# Fitting an antibody to a Bacteroidales DUF3127 protein

The target is a DUF3127 domain-containing protein from Bacteroidales, possibly just one domain of it. Its binding site spans a helical patch, several strands and nearby loops.

Target: MEIKGKIIAVLPVRDGIGKTSGNEWKSREFVLETEESRPQSVCLQLMNANIDRYAVETGMTVHVKFDISARQWDNRWFNTLTAWEVTVIKDKEDVQS

Starting antibody Fv: VH: EVKLEESGGGLVQPGGSMKLSCAASGFNFKFSTMDWVRQSPEKGLEWVAEIFSKASGGAIHYAESVKGRFTVSRDDSKSSVYLQMNSLRAEDTGIYYCSGRLFLYWGQGTLVTVSA VL: QVVLTQSPGIMSASPGEKVTITCSASSSVRSIYWFQQKPGTSPKLWIYSTSYLASGVPARFRGSGSGTSYSLTISRMEAEDAATYYCQQQAEGSNTFGGGTKLEIK

Computed backbone of the complex, before any changes:
Amino acid sequence: MEIKGKIIAVLPVRDGIGKTSGNEWKSREFVLETEESRPQSVCLQLMNANIDRYAVETGMTVHVKFDISARQWDNRWFNTLTAWEVTVIKDKEDVQS
Amino acid sequence: EVKLEESGGGLVQPGGSMKLSCAASGFNFKFSTMDWVRQSPEKGLEWVAEIFSKASGGAIHYAESVKGRFTVSRDDSKSSVYLQMNSLRAEDTGIYYCSGRLFLYWGQGTLVTVSA
Amino acid sequence: QVVLTQSPGIMSASPGEKVTITCSASSSVRSIYWFQQKPGTSPKLWIYSTSYLASGVPARFRGSGSGTSYSLTISRMEAEDAATYYCQQQAEGSNTFGGGTKLEIK
């Protein structure tokens, strides 16, 4: 699945220990606004090494490929969108390095 | 305007060493994965090395053909990435490009010639 | 380690001709990138994520494919399209390029 939009928020890195694997994991959520005539906000996450490989910033326009999965908690189902490819289409404006 | 400028290429004898530099401007370097890619008539474009940003731990990777001989590093305070090349061989001859934002940005390249 | 094989290695096309360049992967990949390079210049990102045109790329270009078989198509060849085209698979620690296809104008 894929989506294109402007990143409007980048959230702090979260971490934990996988219940089944016992391995440490890290994730970073980011929110993008779609380019439709009625824009929508979409929250996606980057996992582990992808946090550094695809270091996202507010103000970028990106194309994202992602997988959707759901988990059950307390008789409710929650979707998670996990990015596996992020391509920068337009970098943030007025950047000085 | 994004700018990547490679330097440090030149003529070197087999077995020698050379250090390439790439200075970046016009984008947020510390939030960018940086790659080195070389080009020769025999092999075309060949990926050499990458170094991730440091937001969650960072990573460094090398092509098998250069492992143990080449070392990539970065200095975020200088917006620069480096390639230390040791034990150079004739097959390392080529134009070396610095690339940013996962192959979105490219420098002009610096020529490395390994010849007796 | 994925190997990308491009075909043909060299080809010529007349203005207005449809051009197809192929990229075969030794194992299944999720996406392919395409780069254009003209003599004396650096490569340019041309098509990203298999089918999306980079900024400034003419609409006559199209990318397609899945699994192990990918292609770049020009619906009608123009003189400015003469260049070398490289496909690439991007993965952590494995950013393999194809051998290139040199496209010449007749």
């Amino acid at each position: 699945m894929e989506i294109k939009g402007k990143i409007i928020a980048v959230l702090p890195v979260r971490d934990g220990i996988g219940k089944t694997s016992g391995n440490e994991w890290k994730s970073r959520e980011f929110v993008l606004e779609t380019e439709e005539s009625r824009p929508q906000s979409v929250c996606l996450q980057l996992m582990n090494a992808n946090i550094d490989r695809y270091a996202v910033e507010t103000g970028m326009t990106v194309h994202v490929k992602f997988d959707i999965s759901a988990r059950q908690w307390d008789n409710r189902w929650f979707n998670t969108l996990t990015a596996w490819e992020v391509t920068v289409i337009k970098d943030k404006e007025d950047v000085q390095s | 305007e994004v700018k990547l400028e490679e330097s440090g290429g030149g003529l070197v004898q087999p077995g020698g060493s050379m250090k390439l530099s790439c200075a970046a401007s016009g984008f947020n370097f510390k939030f960018s994965t940086m790659d080195w890619v070389r080009q020769s008539p025999e092999k075309g474009l060949e990926w050499v090395a990458e170094i991730f940003s440091k937001a969650s731990g960072g990573a460094i990777h090398y092509a098998e053909s250069v492992k143990g001989r080449f070392t990539v590093s970065r200095d975020d305070s200088k917006s620069s990435v480096y390639l230390q090349m040791n034990s150079l061989r004739a097959e390392d001859t080529g134009i070396y490009y610095c690339s940013g934002r996962l192959f979105l940005y490219w420098g002009q390249g610096t020529l490395v010639t390994v010849s007796a | 380690q994925v190997v990308l094989t491009q075909s043909p290695g060299i080809m010529s096309a007349s203005p207005g001709e449809k051009v197809t360049i192929t990229c075969s992967a030794s194992s299944s990949v999720r996406s392919i990138y395409w780069f254009q390079q003209k003599p004396g210049t650096s490569p340019k990102l041309w098509i990203y994520s298999t089918s999306y045109l980079a900024s400034g790329v003419p609409a006559r270009f199209r990318g397609s494919g899945s699994g192990t078989s990918y292609s770049l198509t020009i619906s009608r060849m123009e003189a400015e399209d003469a260049a070398t085209y490289y496909c690439q698979q991007q993965a952590e620690g494995s950013n393999t390029f194809g051998g290139g296809t040199k496209l010449e104008i007749k």

Numbering runs sequentially along each chain. Every structure and binding outcome here comes from computation, with no experiment behind it. Each step is compared with the reference, the best design so far, whose substitutions carry forward.

## The heavy-chain loops

Q: Heavy-chain F31 lies against target A55 and E57, while T33 hydrogen-bonds to the target R53 backbone. Would F31R+T33V hold the target more firmly?

A: No, far less firmly, the prediction says. R31 keeps only E57, valine cannot make threonine's hydrogen bond, and neighbouring CDR-H2 loses bonds to target K26 and D52. Either substitution could be responsible.

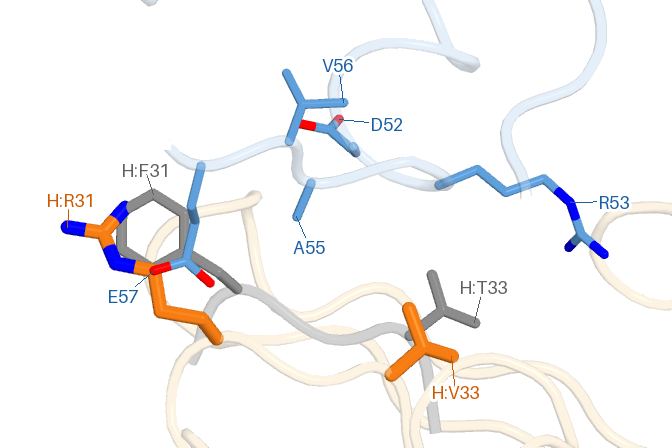
Heavy-chain F31R+T33V near target R53, A55 and E57, with old side chains gray, new ones orange and target residues blue. Dashes in these pictures mark polar contacts in a single prediction; the text goes by what most predictions agree on, which may be fewer bonds.

Q: Heavy-chain A55 bonds through its backbone to target D52, and L102 rests on target R53 and Y54. Does A55N+L102D damage binding?

A: It does; predicted binding suffers badly. No reliable pose emerges. Burying a charge where leucine sat may be costly.

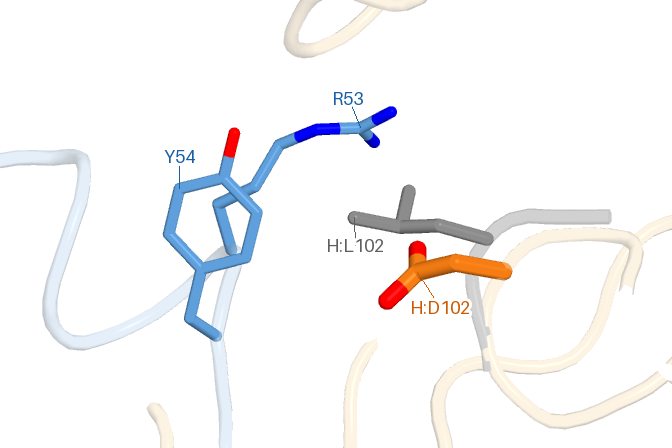
Heavy-chain L102D beside target R53 and Y54.

Q: Heavy-chain F29 grazes target S97, and L104 leans on target V88. Is F29L+L104V predicted to improve on the reference?

A: Yes, and it becomes the reference. L29 has no lasting target contact and V104 only brushes V88, but heavy-chain R101 now packs against V88 and Y105 against target D91. Smaller side chains may let these neighbours settle, although some contacts elsewhere disappear.

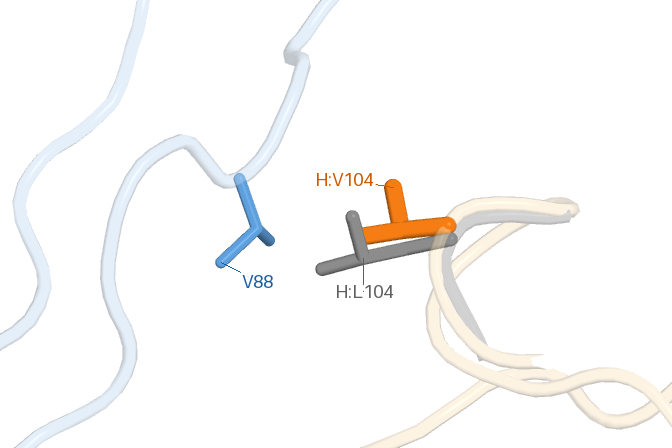
Heavy-chain L104V beside target V88.

## The strand face and the helical patch

Q: Heavy-chain N28 now skims target E57, while light-chain S49 hydrogen-bonds to target K65 and E85. With N28K+S49V, does the antibody bind the target better or worse?

A: Much worse in the model, which finds no dependable pose. Valine lacks serine's hydroxyl, so losing the E85 bond is one possible cause.

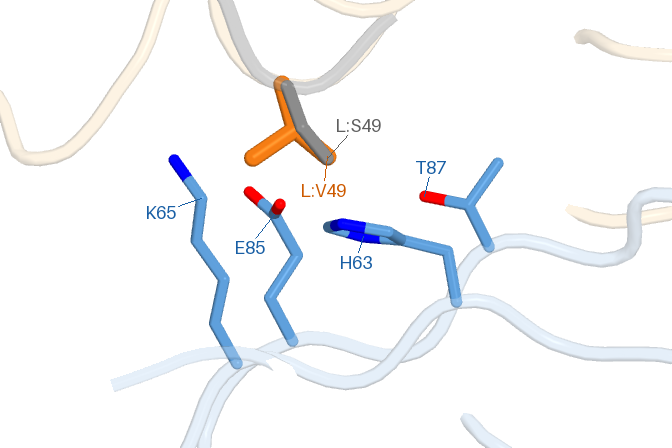
Light-chain S49V near target K65 and E85, overlaid on the earlier pose.

Q: Light-chain Y52 hydrogen-bonds to target E2 and covers E2 and H63; light-chain E92 grazes target A49 and R53. Would Y52N+E92L grip more firmly?

A: No, the expected grip is about the same, and the reference stays. N52 keeps only H63, while L92 settles against A49 and R53. The loss and gain may cancel.

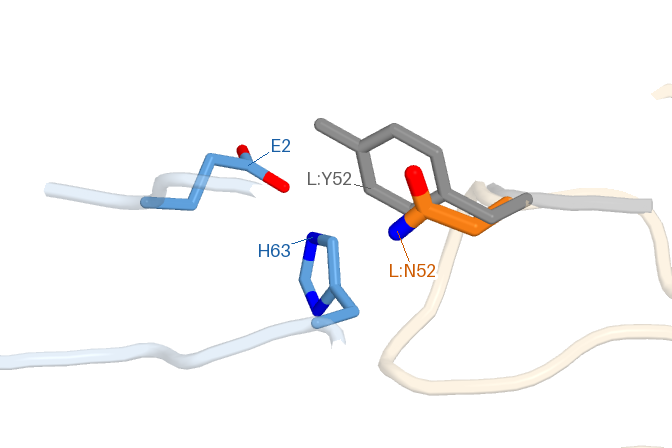
Light-chain Y52N beside target E2 and H63.

Q: Light-chain R30 forms a salt bridge with target D67 and lies on W84; light-chain A91 skims target R53. Does R30G+A91I harm binding?

A: It does, severely, in the prediction. The pose becomes uncertain. Glycine can supply neither arginine's charge nor its packing, and isoleucine may crowd position 91.

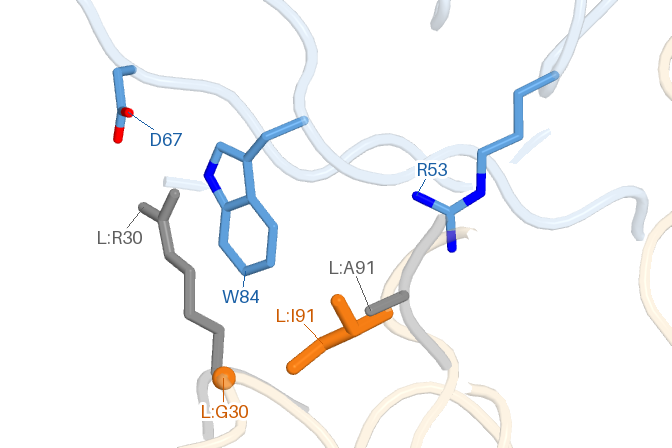
Light-chain R30G+A91I near target R53, D67 and W84, overlaid on the earlier pose.

Q: Heavy-chain G58 makes a backbone hydrogen bond to target D52, and light-chain E92 lightly touches target A49 and R53. Is G58R+E92W a predicted improvement?

A: No, a step backward. W92 packs against target A49, N50 and R53 and hydrogen-bonds to N50, but R58 loses the D52 bond. Disturbing that loop may outweigh the added contacts.

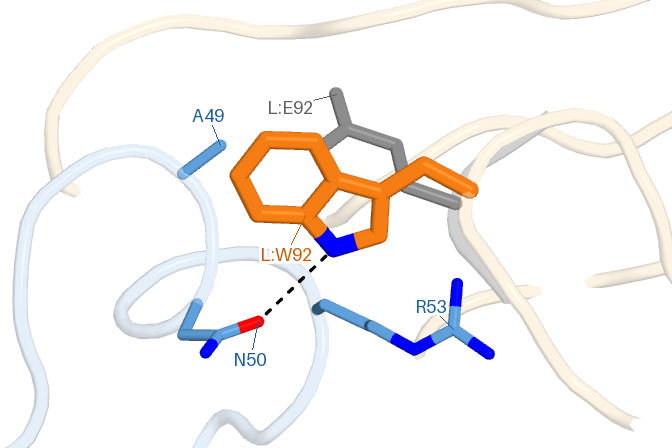
Light-chain E92W beside target A49, N50 and R53.

Q: Heavy-chain N28 sits loosely by target E57, and G58 bonds to target D52. Does N28G+G58N bind better or worse than the reference?

A: Worse, as modelled. G28 still skims E57 and N58 keeps the backbone bond, so the contacts do not explain it. Glycine may suit the loop's shape at 58.

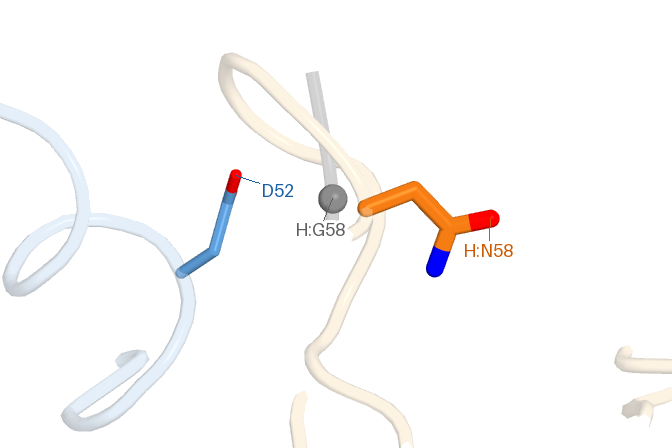
Heavy-chain G58N beside target D52.

Q: Light-chain Y33 hydrogen-bonds to target E85, and framework Y48 covers target H63, T87 and I89. Would Y33H+Y48F hold on more firmly?

A: Yes, the predicted hold is firmer, making this the reference. H33 keeps the bond and F48 the packing, suggesting neither tyrosine hydroxyl is essential. Light-chain S31 and S49 gain packing against target W84 and K65 respectively, perhaps reflecting a closer fit.

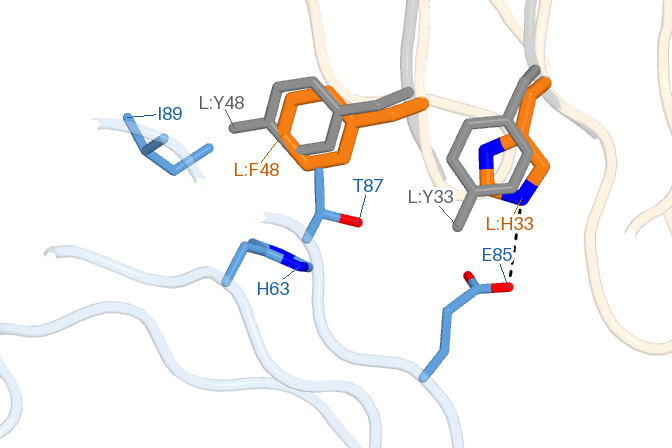
Light-chain Y33H+Y48F beside target H63, E85, T87 and I89.

## Around target D52 and the edges of the site

Q: Heavy-chain F52 rests on target D52 and R53, and light-chain A91 just reaches target R53. Does F52D+A91N damage binding?

A: It does; computed binding falls sharply. No convincing pose remains. Aspartate removes an aromatic surface and may be repelled by target D52.

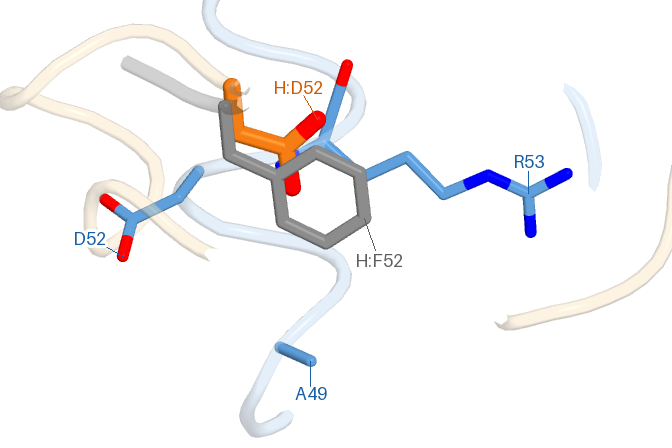
Heavy-chain F52D near target D52 and R53, overlaid on the earlier pose.

Q: Heavy-chain S56 makes backbone bonds to target K26 and D52 and touches I51; heavy-chain Y105 bonds to and packs against target D91. Is S56Y+Y105K predicted to beat the reference?

A: No, it falls far behind. Y56 reaches target V13 and R28 but loses K26. K105 hardly meets D91 despite its opposite charge, and heavy-chain R101 loses its bonds to target A55 and E57. The new packing apparently cannot repay those losses.

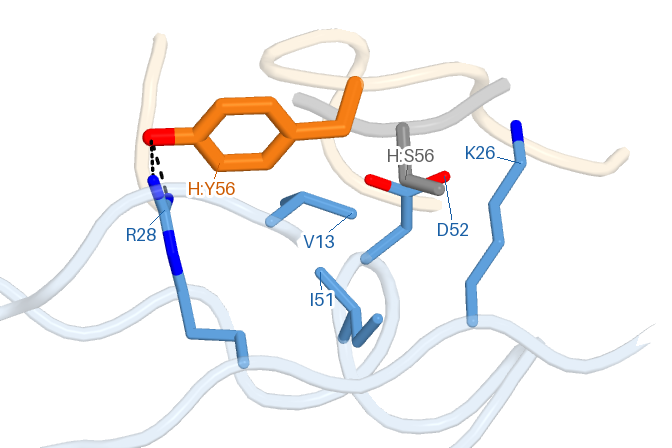
Heavy-chain S56Y among target V13, K26, R28, I51 and D52.

Q: Light-chain S31 touches target W84 and bonds to E85, while light-chain Y52 engages target E2 and H63. Does S31P+Y52D leave the antibody a better or worse binder than the reference?

A: Far worse by prediction, with no trustworthy pose. Proline removes a hydroxyl and constrains the loop. Aspartate, unlike the neutral asparagine tried earlier, may repel target E2.

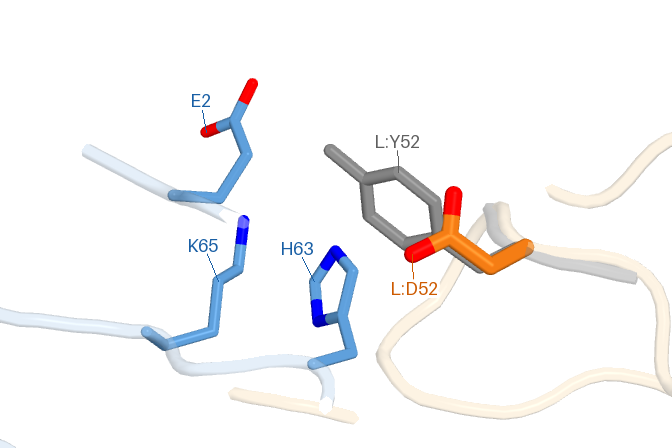
Light-chain Y52D near target E2 and H63, overlaid on the earlier pose.

Q: Heavy-chain T33 bonds to the backbone of target D52 and R53, and G57 uses its own backbone to bond to D52. Would T33Y+G57Y bind more firmly?

A: No, modelled binding is much weaker. Y33 lies on target R53 and Y57 on A49, but both lose those hydrogen bonds. The rings probably crowd a close-fitting polar patch.

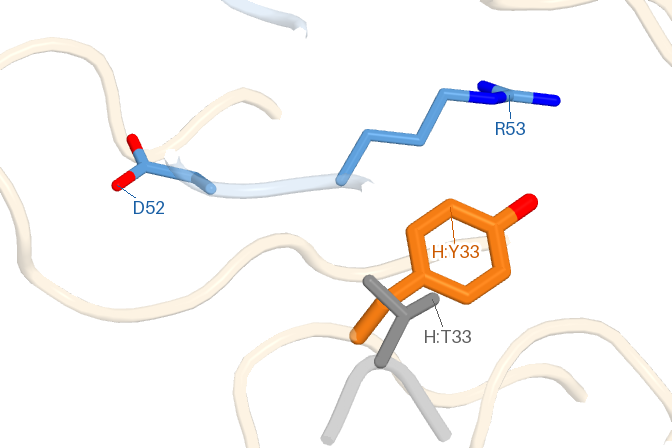
Heavy-chain T33Y beside target D52 and R53.

## The heavy-chain loops and their light-chain neighbours

Q: Heavy-chain G26 brushes target Q96 and S97, and L102 sits against target R53 and Y54. Does G26S+L102G hurt binding?

A: It does, with a large predicted loss. The pose is unresolved. Glycine probably leaves a gap where leucine fitted.

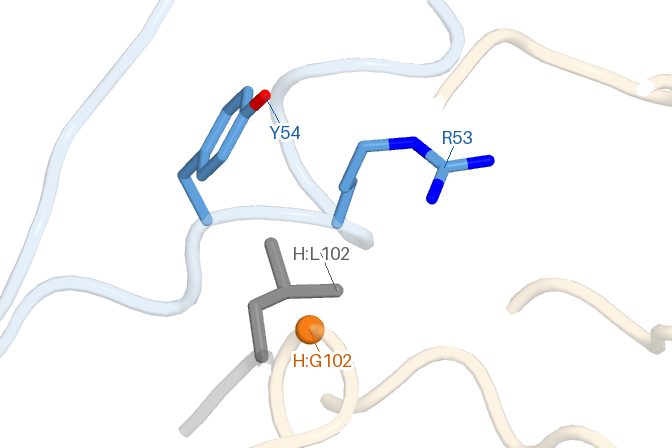
Heavy-chain L102G beside target R53 and Y54.

Q: Heavy-chain N28 grazes target E57, and G58 has its backbone bond to target D52. Is N28D+G58Y an expected improvement?

A: No, a long step backward. D28 gains a salt bridge to target K92 but sits near negatively charged E57. Y58 has no stable contact, and heavy-chain T33 loses its bonds. Repulsion and loop distortion could both contribute.

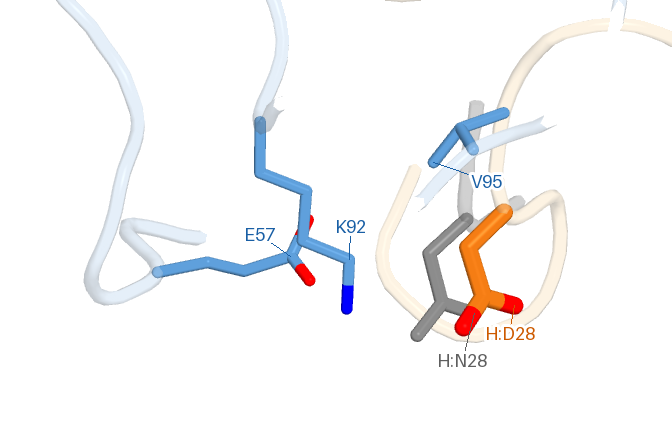
Heavy-chain N28D near target E57 and K92.

Q: Heavy-chain R101 forms salt bridges with target E57 and D91, bonds to the A55 backbone and touches M60 and V88; heavy-chain L102 meets target R53 and Y54. Is R101K+L102F better or worse for binding?

A: Much worse, as computed, and the pose is in doubt. Lysine keeps the charge but lacks arginine's branched bonding group, and phenylalanine may fit leucine's space poorly.

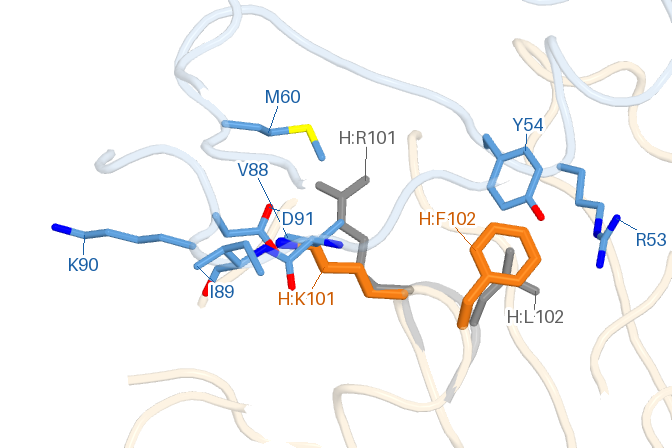
Heavy-chain R101K+L102F near target R53, Y54, M60 and D91, overlaid on the earlier pose.

Q: Heavy-chain S53 hydrogen-bonds to the target D52 backbone, while light-chain S49 touches target K65 and bonds to E85. Would S53N+S49Y tighten the hold?

A: No, the predicted hold is far weaker. No credible pose appears. Both sites may lack room for anything larger than serine.

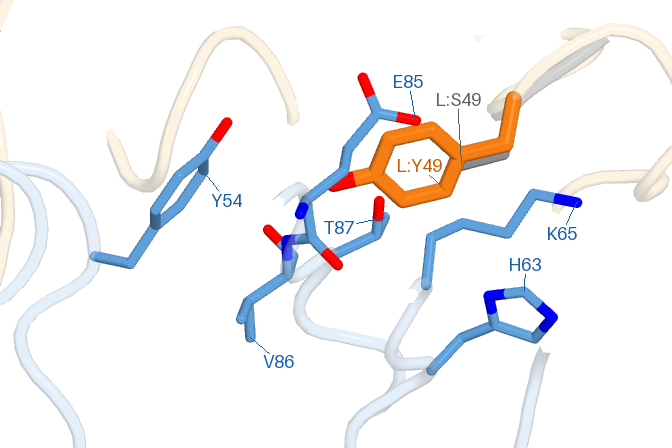
Light-chain S49Y near target K65 and E85, overlaid on the earlier pose.

## What the target wants

The best design combines heavy-chain F29L+L104V with light-chain Y33H+Y48F. It is predicted to bind better than the start, with a confidently modelled interface.

Final design: VH: EVKLEESGGGLVQPGGSMKLSCAASGFNLKFSTMDWVRQSPEKGLEWVAEIFSKASGGAIHYAESVKGRFTVSRDDSKSSVYLQMNSLRAEDTGIYYCSGRLFVYWGQGTLVTVSA VL: QVVLTQSPGIMSASPGEKVTITCSASSSVRSIHWFQQKPGTSPKLWIFSTSYLASGVPARFRGSGSGTSYSLTISRMEAEDAATYYCQQQAEGSNTFGGGTKLEIK

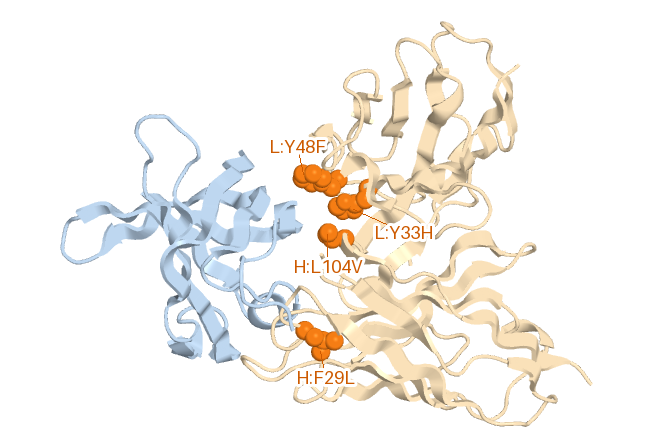
The final complex, with the target pale blue, the binder pale orange and side chains changed from the start as orange spheres.

Every substitution came paired, so individual preferences are inferences.

Around target D52 and R53, the predictions favor small heavy-chain residues that hydrogen-bond through side chain or backbone: T33, S53 and A55 through G58. Aromatic F52 and aliphatic L102 supply the packing. Heavy-chain R101 spans target E57 and D91, with Y105 also engaging D91.

On the strands, the predictions favor light-chain R30 against target D67 and W84, compact hydrogen-bond donors S31, H33 and S49 around target E85, and aromatic F48 over target H63, T87 and I89.

They argue against bulk in CDR-H2 or at light-chain 49 and 91, against replacing heavy-chain R101 or L102, and against acidic side chains facing target E2, D52 or E57. The predicted gains come from modest trims that preserve the main polar contacts.